# Mutations at the interface between a nanobody and Avd

A phenylalanine on a helix of the target, the bacterial diversity-generating retroelement protein Avd, stood out in a site otherwise rich in charged and polar side chains. The binder designed against this site was a nanobody (VHH). All structures were computed, and every effect described here reflects a prediction about the modelled interface rather than a measurement.

Target sequence: MVELSRMEVRADDVIQYGYIAVKQFPKSEKFVLATRITDTMWELAALISSAIDAQYNSDKIKLMKEADRELRKLRIMVRNSMKLGFLPFKKYEHWSKLNDELGRMIGAWMRQISNRKG

Starting nanobody: QVQLQESGGGTVQPGGSLKLSCSAAPELLRRASALGWFRQAPGQEREFVAGIIVKIDLTYYADSVKGRFTISRDNAMNAVYLQMNSVKAEDTAVYYCAAVVIRRSGTEQRATIYWGQGTQVTVSS

The predicted pose of the binder on its target:
């Protein structure tokens, strides 16, 4: 059973490490990419918080699917940051691990909810 | 219609100080995910100077201005500022205010940059 407080903590970990990572972006067009990443991370956190607070399981699943889509966008932007030389490989690797674990938690939680009601 | 307007440019001596202001339309400020300053010298590409990611109040600086320039904002005045200290000849450029708006449509995310008209800063003795 996925503990909801653990999922919120992992989302916070993604965001906190993301702050460290975007702070290291060296220049110019990287500012726009950093802005997009931050926007995506906050939308991800908002969706997770809303899903936890939602009353009905159908709403929880819908919001978690949206969170999963935002996380996929984040993965793309994080990989591109590394490819473009904005993000050292070690920071990319750690951030990716946090994102991957959050993704597994989102998936596990959706499966738990789906199995309970049908 | 003008959504960003810079002011405060002019001539300044090397080592001097200058404060640039950018007046932003309130509706643009409400939607902006980031606010910043760019500059362009003759024959060069427009380059980033300083920026703020609004939601987290995180400031960025180009290496060439770090420690000398400070970006700030005043939401009540709908304004963004660039305090330029210890200016150098290479700071001579047209300075542009910018606002980055993130728009979403389903899974699509787009960034649009709104630019001001620019204000000239000239560092000369």
């Amino acid at each position: 059973m996925v503990e909801l407080s653990r999922m919120e903590v992992r989302a916070d970990d993604v965001i906190q490490y993301g702050y460290i990572a975007v702070k290291q972006f060296p220049k110019s067009e990287k500012f726009v990419l950093a802005t997009r990443i931050t926007d995506t991370m906050w939308e991800l956190a908002a969706l997770i918080s809303s899903a936890i607070d939602a009353q009905y399981n159908s709403d929880k699943i819908k919001l978690m699917k949206e969170a999963d889509r935002e996380l996929r966008k984040l993965r793309i932007m994080v990989r591109n940051s590394m490819k473009l030389g904005f993000l050292p490989f070690k920071k990319y690797e750690h951030w990716s691990k946090l994102n991957d674990e959050l993704g597994r938690m989102i998936g596990a939680w959706m499966r738990q909810i789906s199995n309970r009601k049908g | 219609q003008v959504q960003l307007q810079e002011s405060g440019g002019g001539t300044v001596q090397p080592g001097g100080s200058l404060k640039l202001s950018c007046s932003a339309a309130p509706e643009l400020l409400r939607r902006a995910s980031a606010l910043g300053w760019f500059r362009q010298a003759p024959g060069q590409e427009r380059e980033f100077v300083a920026g703020i990611i609004v939601k987290i109040d995180l400031t960025y600086y180009a290496d060439s201005v770090k420690g000398r320039f400070t970006i700030s904002r005043d939401n009540a005045m709908n304004a963004v500022y660039l305090q330029m200290n210890s200016v150098k000849a290479e700071d001579t450029a047209v300075y542009y205010c910018a606002a980055v708006v993130i728009r979403r449509s389903g899974t699509e995310q787009r960034a649009t940059i709104y630019w001001g008209q620019g204000t000239q800063v000239t560092v000369s003795s």

Residues were numbered sequentially along each chain, not by an antibody scheme. In the starting model, that phenylalanine, F31, lay against nanobody residues A34 in CDR1, F48 in the framework and Y60 in CDR2. CDR2 also reached target Y19 and W42, while CDR3 covered a polar patch around target R36, D39 and E70. Each step was made on the working design, meaning the best design so far, and was compared with it.

## CDR3 at the polar patch, and the neighbouring loops

Step 1 introduced Q109N in CDR3, and computed binding went up sharply. The glutamine had hydrogen-bonded to target R36, D39 and T40. Asparagine, one methylene shorter, kept the bond to T40 and the bond from its own backbone to R36, while gaining hydrogen bonds to target E70 and K73. Nearby, binder R104 formed a salt bridge with target E43 and was no longer close to the like charge of target K73, which now bonded to the backbone of binder S105. The shorter amide probably let the whole loop settle more favorably, and it was carried forward.

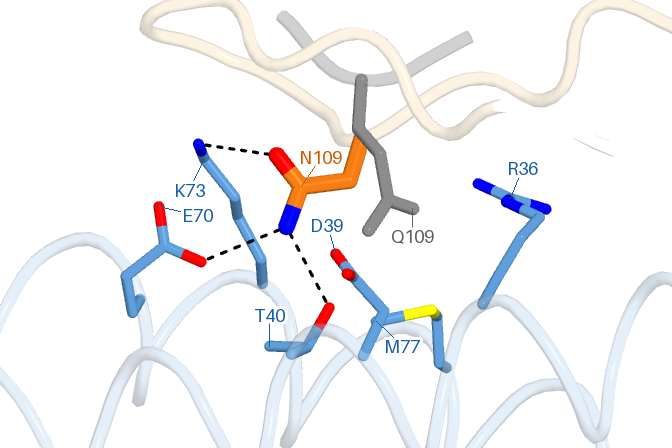
Q109N is shown with the old side chain in gray, the new one in orange, and target R36, D39, T40, E70, K73 and M77 in blue. Only one of the repeated predictions is pictured each time, with dashes for its possible hydrogen bonds; the text goes by what most predictions agree on, which may be fewer bonds.

Step 2 combined L35F, K55R and N109Q, giving a far poorer predicted binder. Binder residue 35 still only grazed target F31, and residue 55 still lay against target W42. The restored glutamine lacked the hydrogen bonds to target E70 and K73, and binder R104 again sat close to that lysine. Reversal of step 1 was the likeliest cause, although the mutations were not separated here. The working design kept N109.

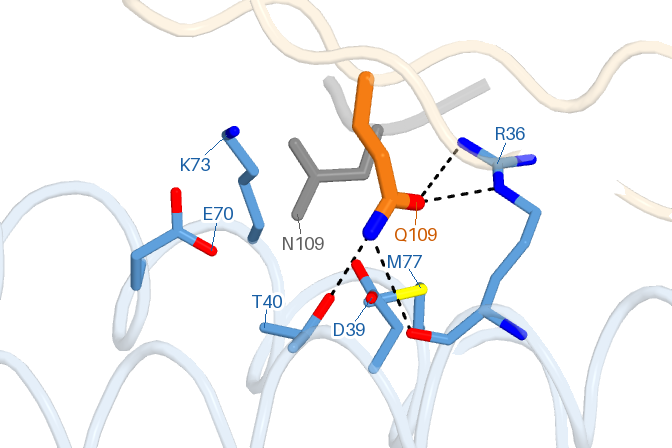
N109Q is shown among target R36, D39, T40, E70, K73 and M77.

In step 3, S33R, I53Q and K55R together were predicted to bind better. Binder R33 turned a hydrogen bond with target D39 into a salt bridge, and binder R55 reached the same carboxylate while staying against target W42. At binder position 53, packing against target F31, A34, T35 and T38 gave way to hydrogen bonds with T35 and the K30 backbone. Extra charge pairing at D39 plausibly helped, but this step alone could not apportion the credit. All three mutations entered the working design.

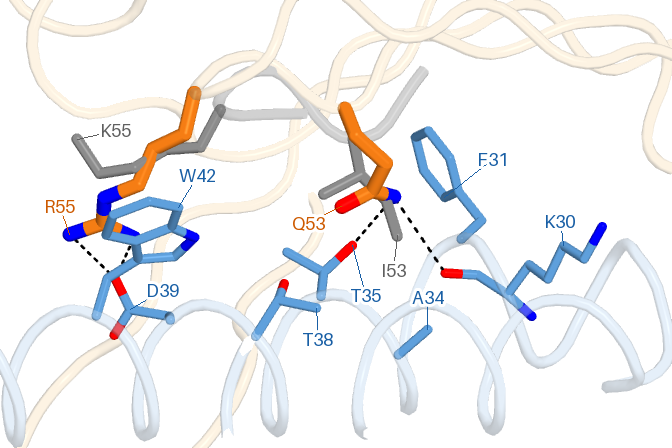
I53Q and K55R are shown with target K30, F31, A34, T35, T38, D39 and W42.

## The target surface from K30 to D39

With V100I in step 4, computed binding dropped steeply. This CDR3 valine had rested on target F31 and T35, and isoleucine kept those contacts while adding target V32. However, binder F38 lost contact with F31, and binder Q53 and Y60 lost their interactions with target K30. The added methyl group may have displaced neighbours in an already snug region, at a cost that new packing elsewhere did not repay. Valine was retained.

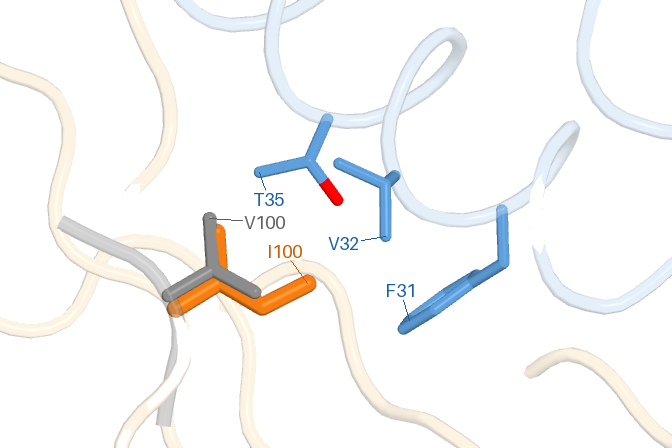
V100I is shown beside target F31, V32 and T35.

Step 5 tested L35F alone, and the variant was predicted to bind worse. Neither leucine nor phenylalanine at this CDR1 position made more than marginal contact with target F31, and binder I113 came away from target V32. The larger ring may have disturbed the nanobody's own packing without adding anything to the interface. Leucine stayed.

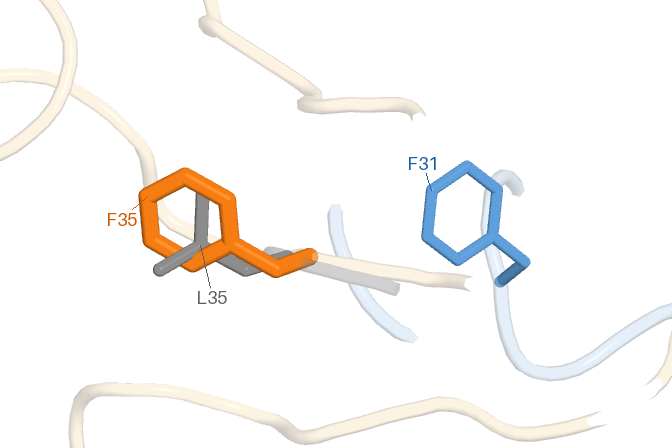
L35F is shown with target F31.

Step 6, I102R, produced a much poorer predicted binder. The CDR3 isoleucine had lain across target T35, R36 and D39, whereas the arginine variant could not be placed reliably on the target. Although acidic target residues were nearby, a long cationic side chain may have fitted poorly beside R36, with binder R33, R55 and R104 already paired to D39. Without a dependable model this remained conjecture, and I102 was kept.

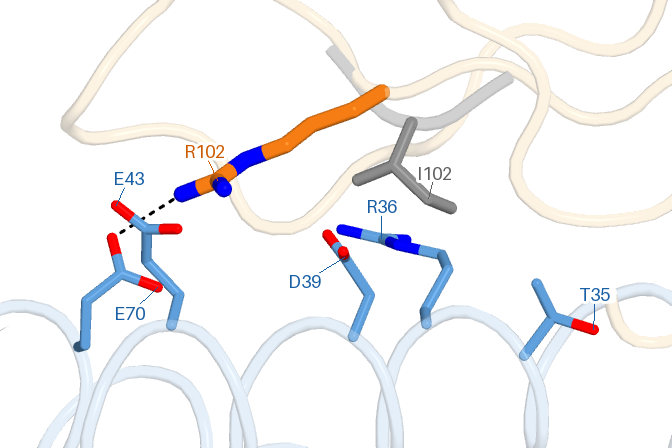
I102R is shown with target T35, R36, D39, E43 and E70.

Step 7 placed L58D in CDR2, and computed binding rose. The leucine had lost its contact with target K23 in step 3 and had no consistent partner afterwards. Aspartate formed a salt bridge with target K30, and the other contacts were unchanged. The gain most likely came from giving an idle position a charge complementary to the nearby lysine. D58 joined the working design.

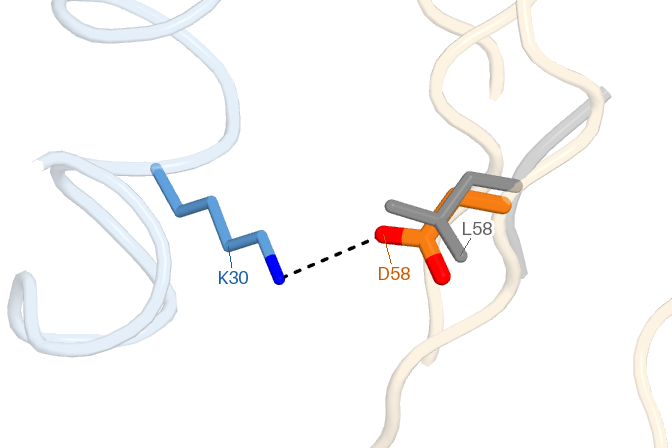
L58D is shown with target K30.

Step 8 brought together I56V, A98W and V100Y, and the result was predicted to bind far worse. Binder I56 had touched target Y19, while the small CDR3 residues A98 and V100 had both sat against target F31. No trustworthy arrangement of the complex emerged. Crowding of F31 by two bulky aromatic side chains was a reasonable explanation, though no single mutation could be blamed. None was adopted.

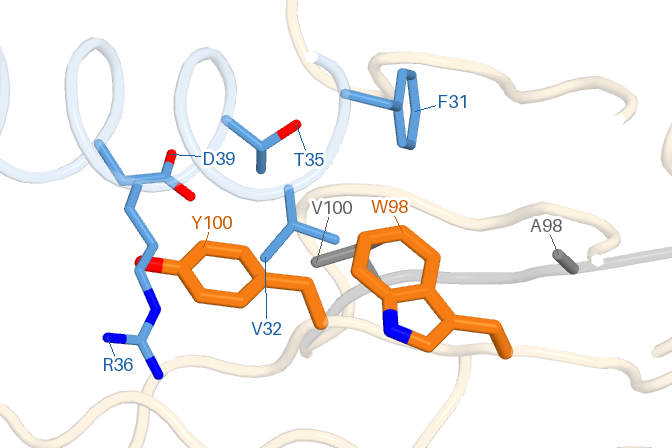
V100Y and A98W are shown with target F31, V32, T35, R36 and D39.

After R33Y, Y60L and I102A in step 9, computed binding fell a long way. Binder R33 had paired with target D39, and I102 had covered target T35, R36 and D39. Binder Y60 had lain along target K27 and K30 and hydrogen-bonded to the F31 backbone. The variant's position on the target was too uncertain to assign contacts. Losing a charge, a phenolic ring and aliphatic bulk at once presumably weakened several parts of the interface, and the working design was unchanged.

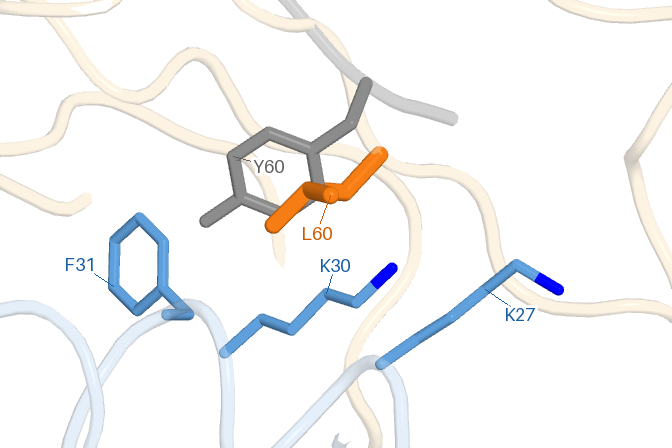
Y60L is shown with target K27, K30 and F31.

## The polar patch and the surroundings of target F31

Step 10 made N109M, which was a far poorer predicted binder. Methionine lay against target R36 and M77 but reproduced none of the asparagine's hydrogen bonds to target R36, T40, E70 and K73. Binder R104 also lost its salt bridge with target E43. Nonpolar contact appeared to be a weak substitute for hydrogen bonding in this patch, and asparagine remained.

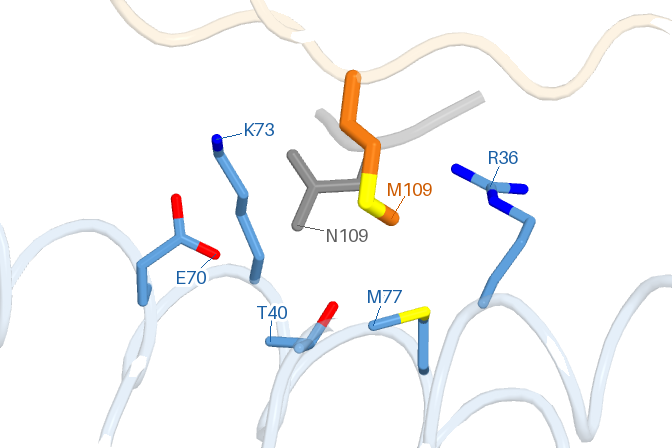
N109M is shown among target R36, T40, E70, K73 and M77.

The G36W variant of step 11 was predicted to bind much worse. This CDR1 glycine had only brushed target F31, and with tryptophan the prediction did not settle on a credible complex. A glycine with little target contact can still matter because it takes up so little space, and the indole ring probably had no room. The mutation was discarded.

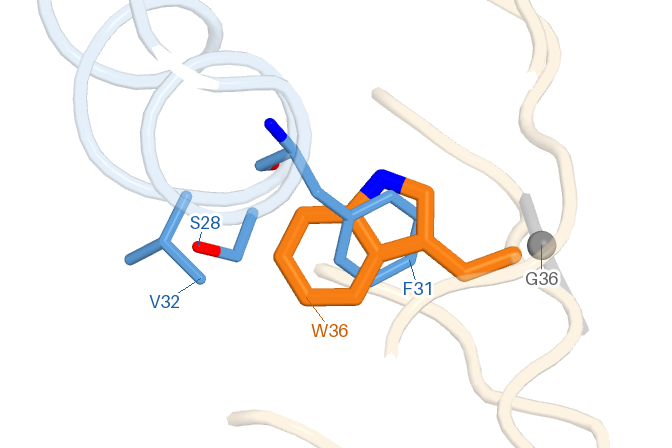
G36W, laid onto the earlier design's pose, is shown with target S28, F31 and V32.

Step 12 combined Q53I, I102V and N109D, and computed binding went down sharply. Binder I53 exchanged the glutamine's hydrogen bonds for packing against target A34 and T38, and the smaller V102 touched only target D39. Binder D109 formed a salt bridge with target K73, but it lost the asparagine's hydrogen-bond network and put a negative charge near target E70. The salt bridge from binder D58 to target K30 also disappeared. Any of these changes could have contributed, and the set was not kept.

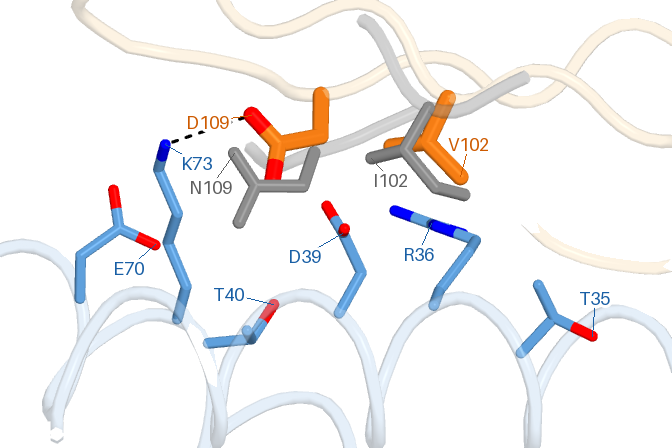
N109D and I102V are shown with target T35, R36, D39, T40, E70 and K73.

## The loops facing target D39, F31 and K73

In step 13, R55L gave a poorer predicted binder. Leucine preserved this CDR2 position's contact with target W42 but could not form the salt bridge with target D39. Binder F48 also lost contact with target F31. The comparison suggested that arginine contributed through its charge as well as its packing, and R55 was retained.

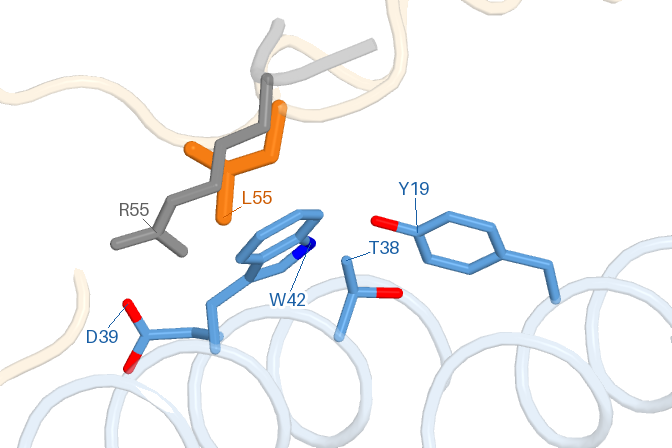
R55L is shown with target Y19, T38, D39 and W42.

Step 14 introduced L35Q, G36N and G106A, which together were predicted to bind far worse. Binder Q35 had no persistent target partner, N36 came up against target F31, and A106 remained as marginal to target R69 and K73 as the glycine had been. Binder Y60 lost its hydrogen bond to the F31 backbone, and binder K66 approached the like charge of target K27. These modest shifts did not fully explain so large a drop. The working design stood.

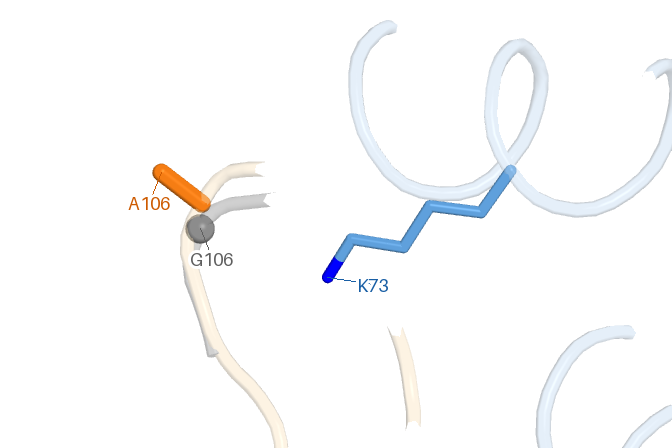
G106A is shown with target K73.

Step 15 applied R33S, and computed binding declined. Serine, the starting residue at this CDR1 position, still hydrogen-bonded to target D39, but the salt bridge was gone. No other contact changed, so this reversal isolated one mutation from step 3 and indicated that the charged partner suited D39 better than the neutral one. Arginine was kept.

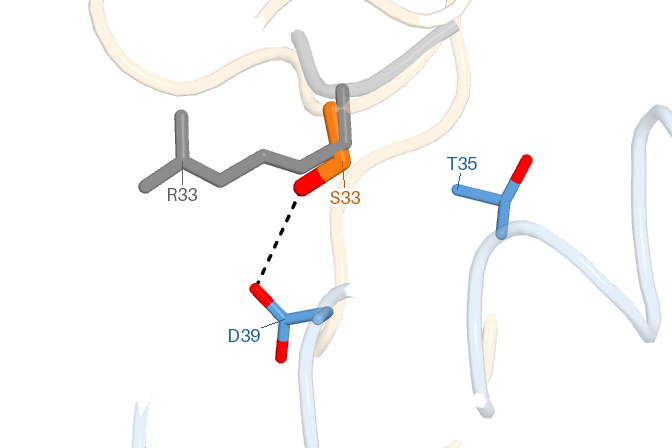
R33S is shown with target T35 and D39.

With G36D in step 16, the nanobody became a much poorer predicted binder. Glycine had made only glancing contact with target F31, and the aspartate variant yielded no reliable placement. Burying a carboxylate near that ring would probably be costly. Since the variants carrying tryptophan or asparagine here also fared badly, the latter alongside other mutations, lack of room was the simplest shared explanation. Glycine stayed.

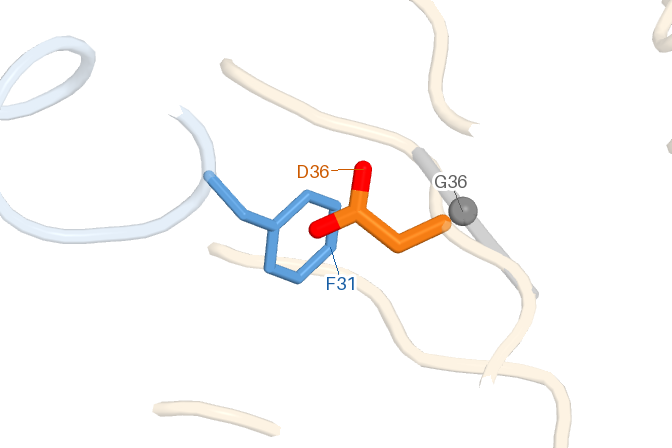
G36D, laid onto the earlier design's pose, is shown with target F31.

## The interface as a whole

The best design overall was the one reached in step 7, carrying S33R, I53Q, K55R, L58D and Q109N. It was predicted to bind far better than the starting nanobody, and its interface was modelled with confidence.

Final nanobody: QVQLQESGGGTVQPGGSLKLSCSAAPELLRRARALGWFRQAPGQEREFVAGIQVRIDDTYYADSVKGRFTISRDNAMNAVYLQMNSVKAEDTAVYYCAAVVIRRSGTENRATIYWGQGTQVTVSS

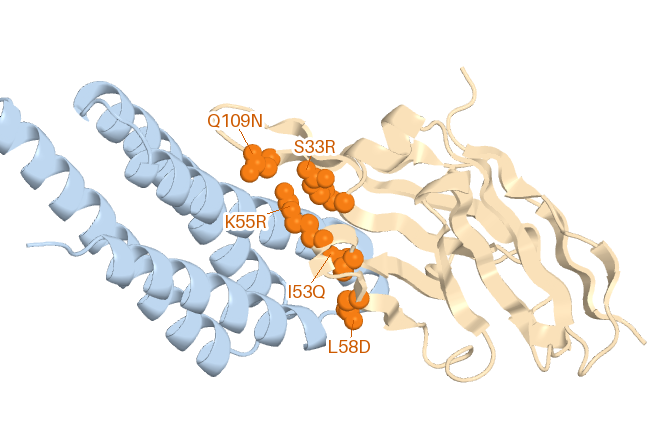
The whole final complex is shown with the target in pale blue, the binder in pale orange, and the side chains that differ from the start as orange spheres.

Around target F31, the predictions favored a close fit built from small binder residues A34, A98 and V100 and the framework rings F38 and F48, with L35 and G36 left intact. Beside this cluster, binder Y60 and Q53 supplied hydrogen bonds, although neither was tested alone, and aliphatic I102 lay across target T35, R36 and D39.

Around the target's charged residues, the predictions favored complementary partners: arginines at binder positions 33 and 55 for D39, and aspartate at 58 for K30. Binder R104, never mutated, bridged target D39, E43 and E70. Position 109 did best with asparagine, a short neutral amide able to bond with both target E70 and K73. The changes to avoid, according to the predictions, were added bulk near target F31, any replacement tried for binder G36, arginine at 102, longer or nonpolar side chains at 109, and loss of the positive charges facing target D39.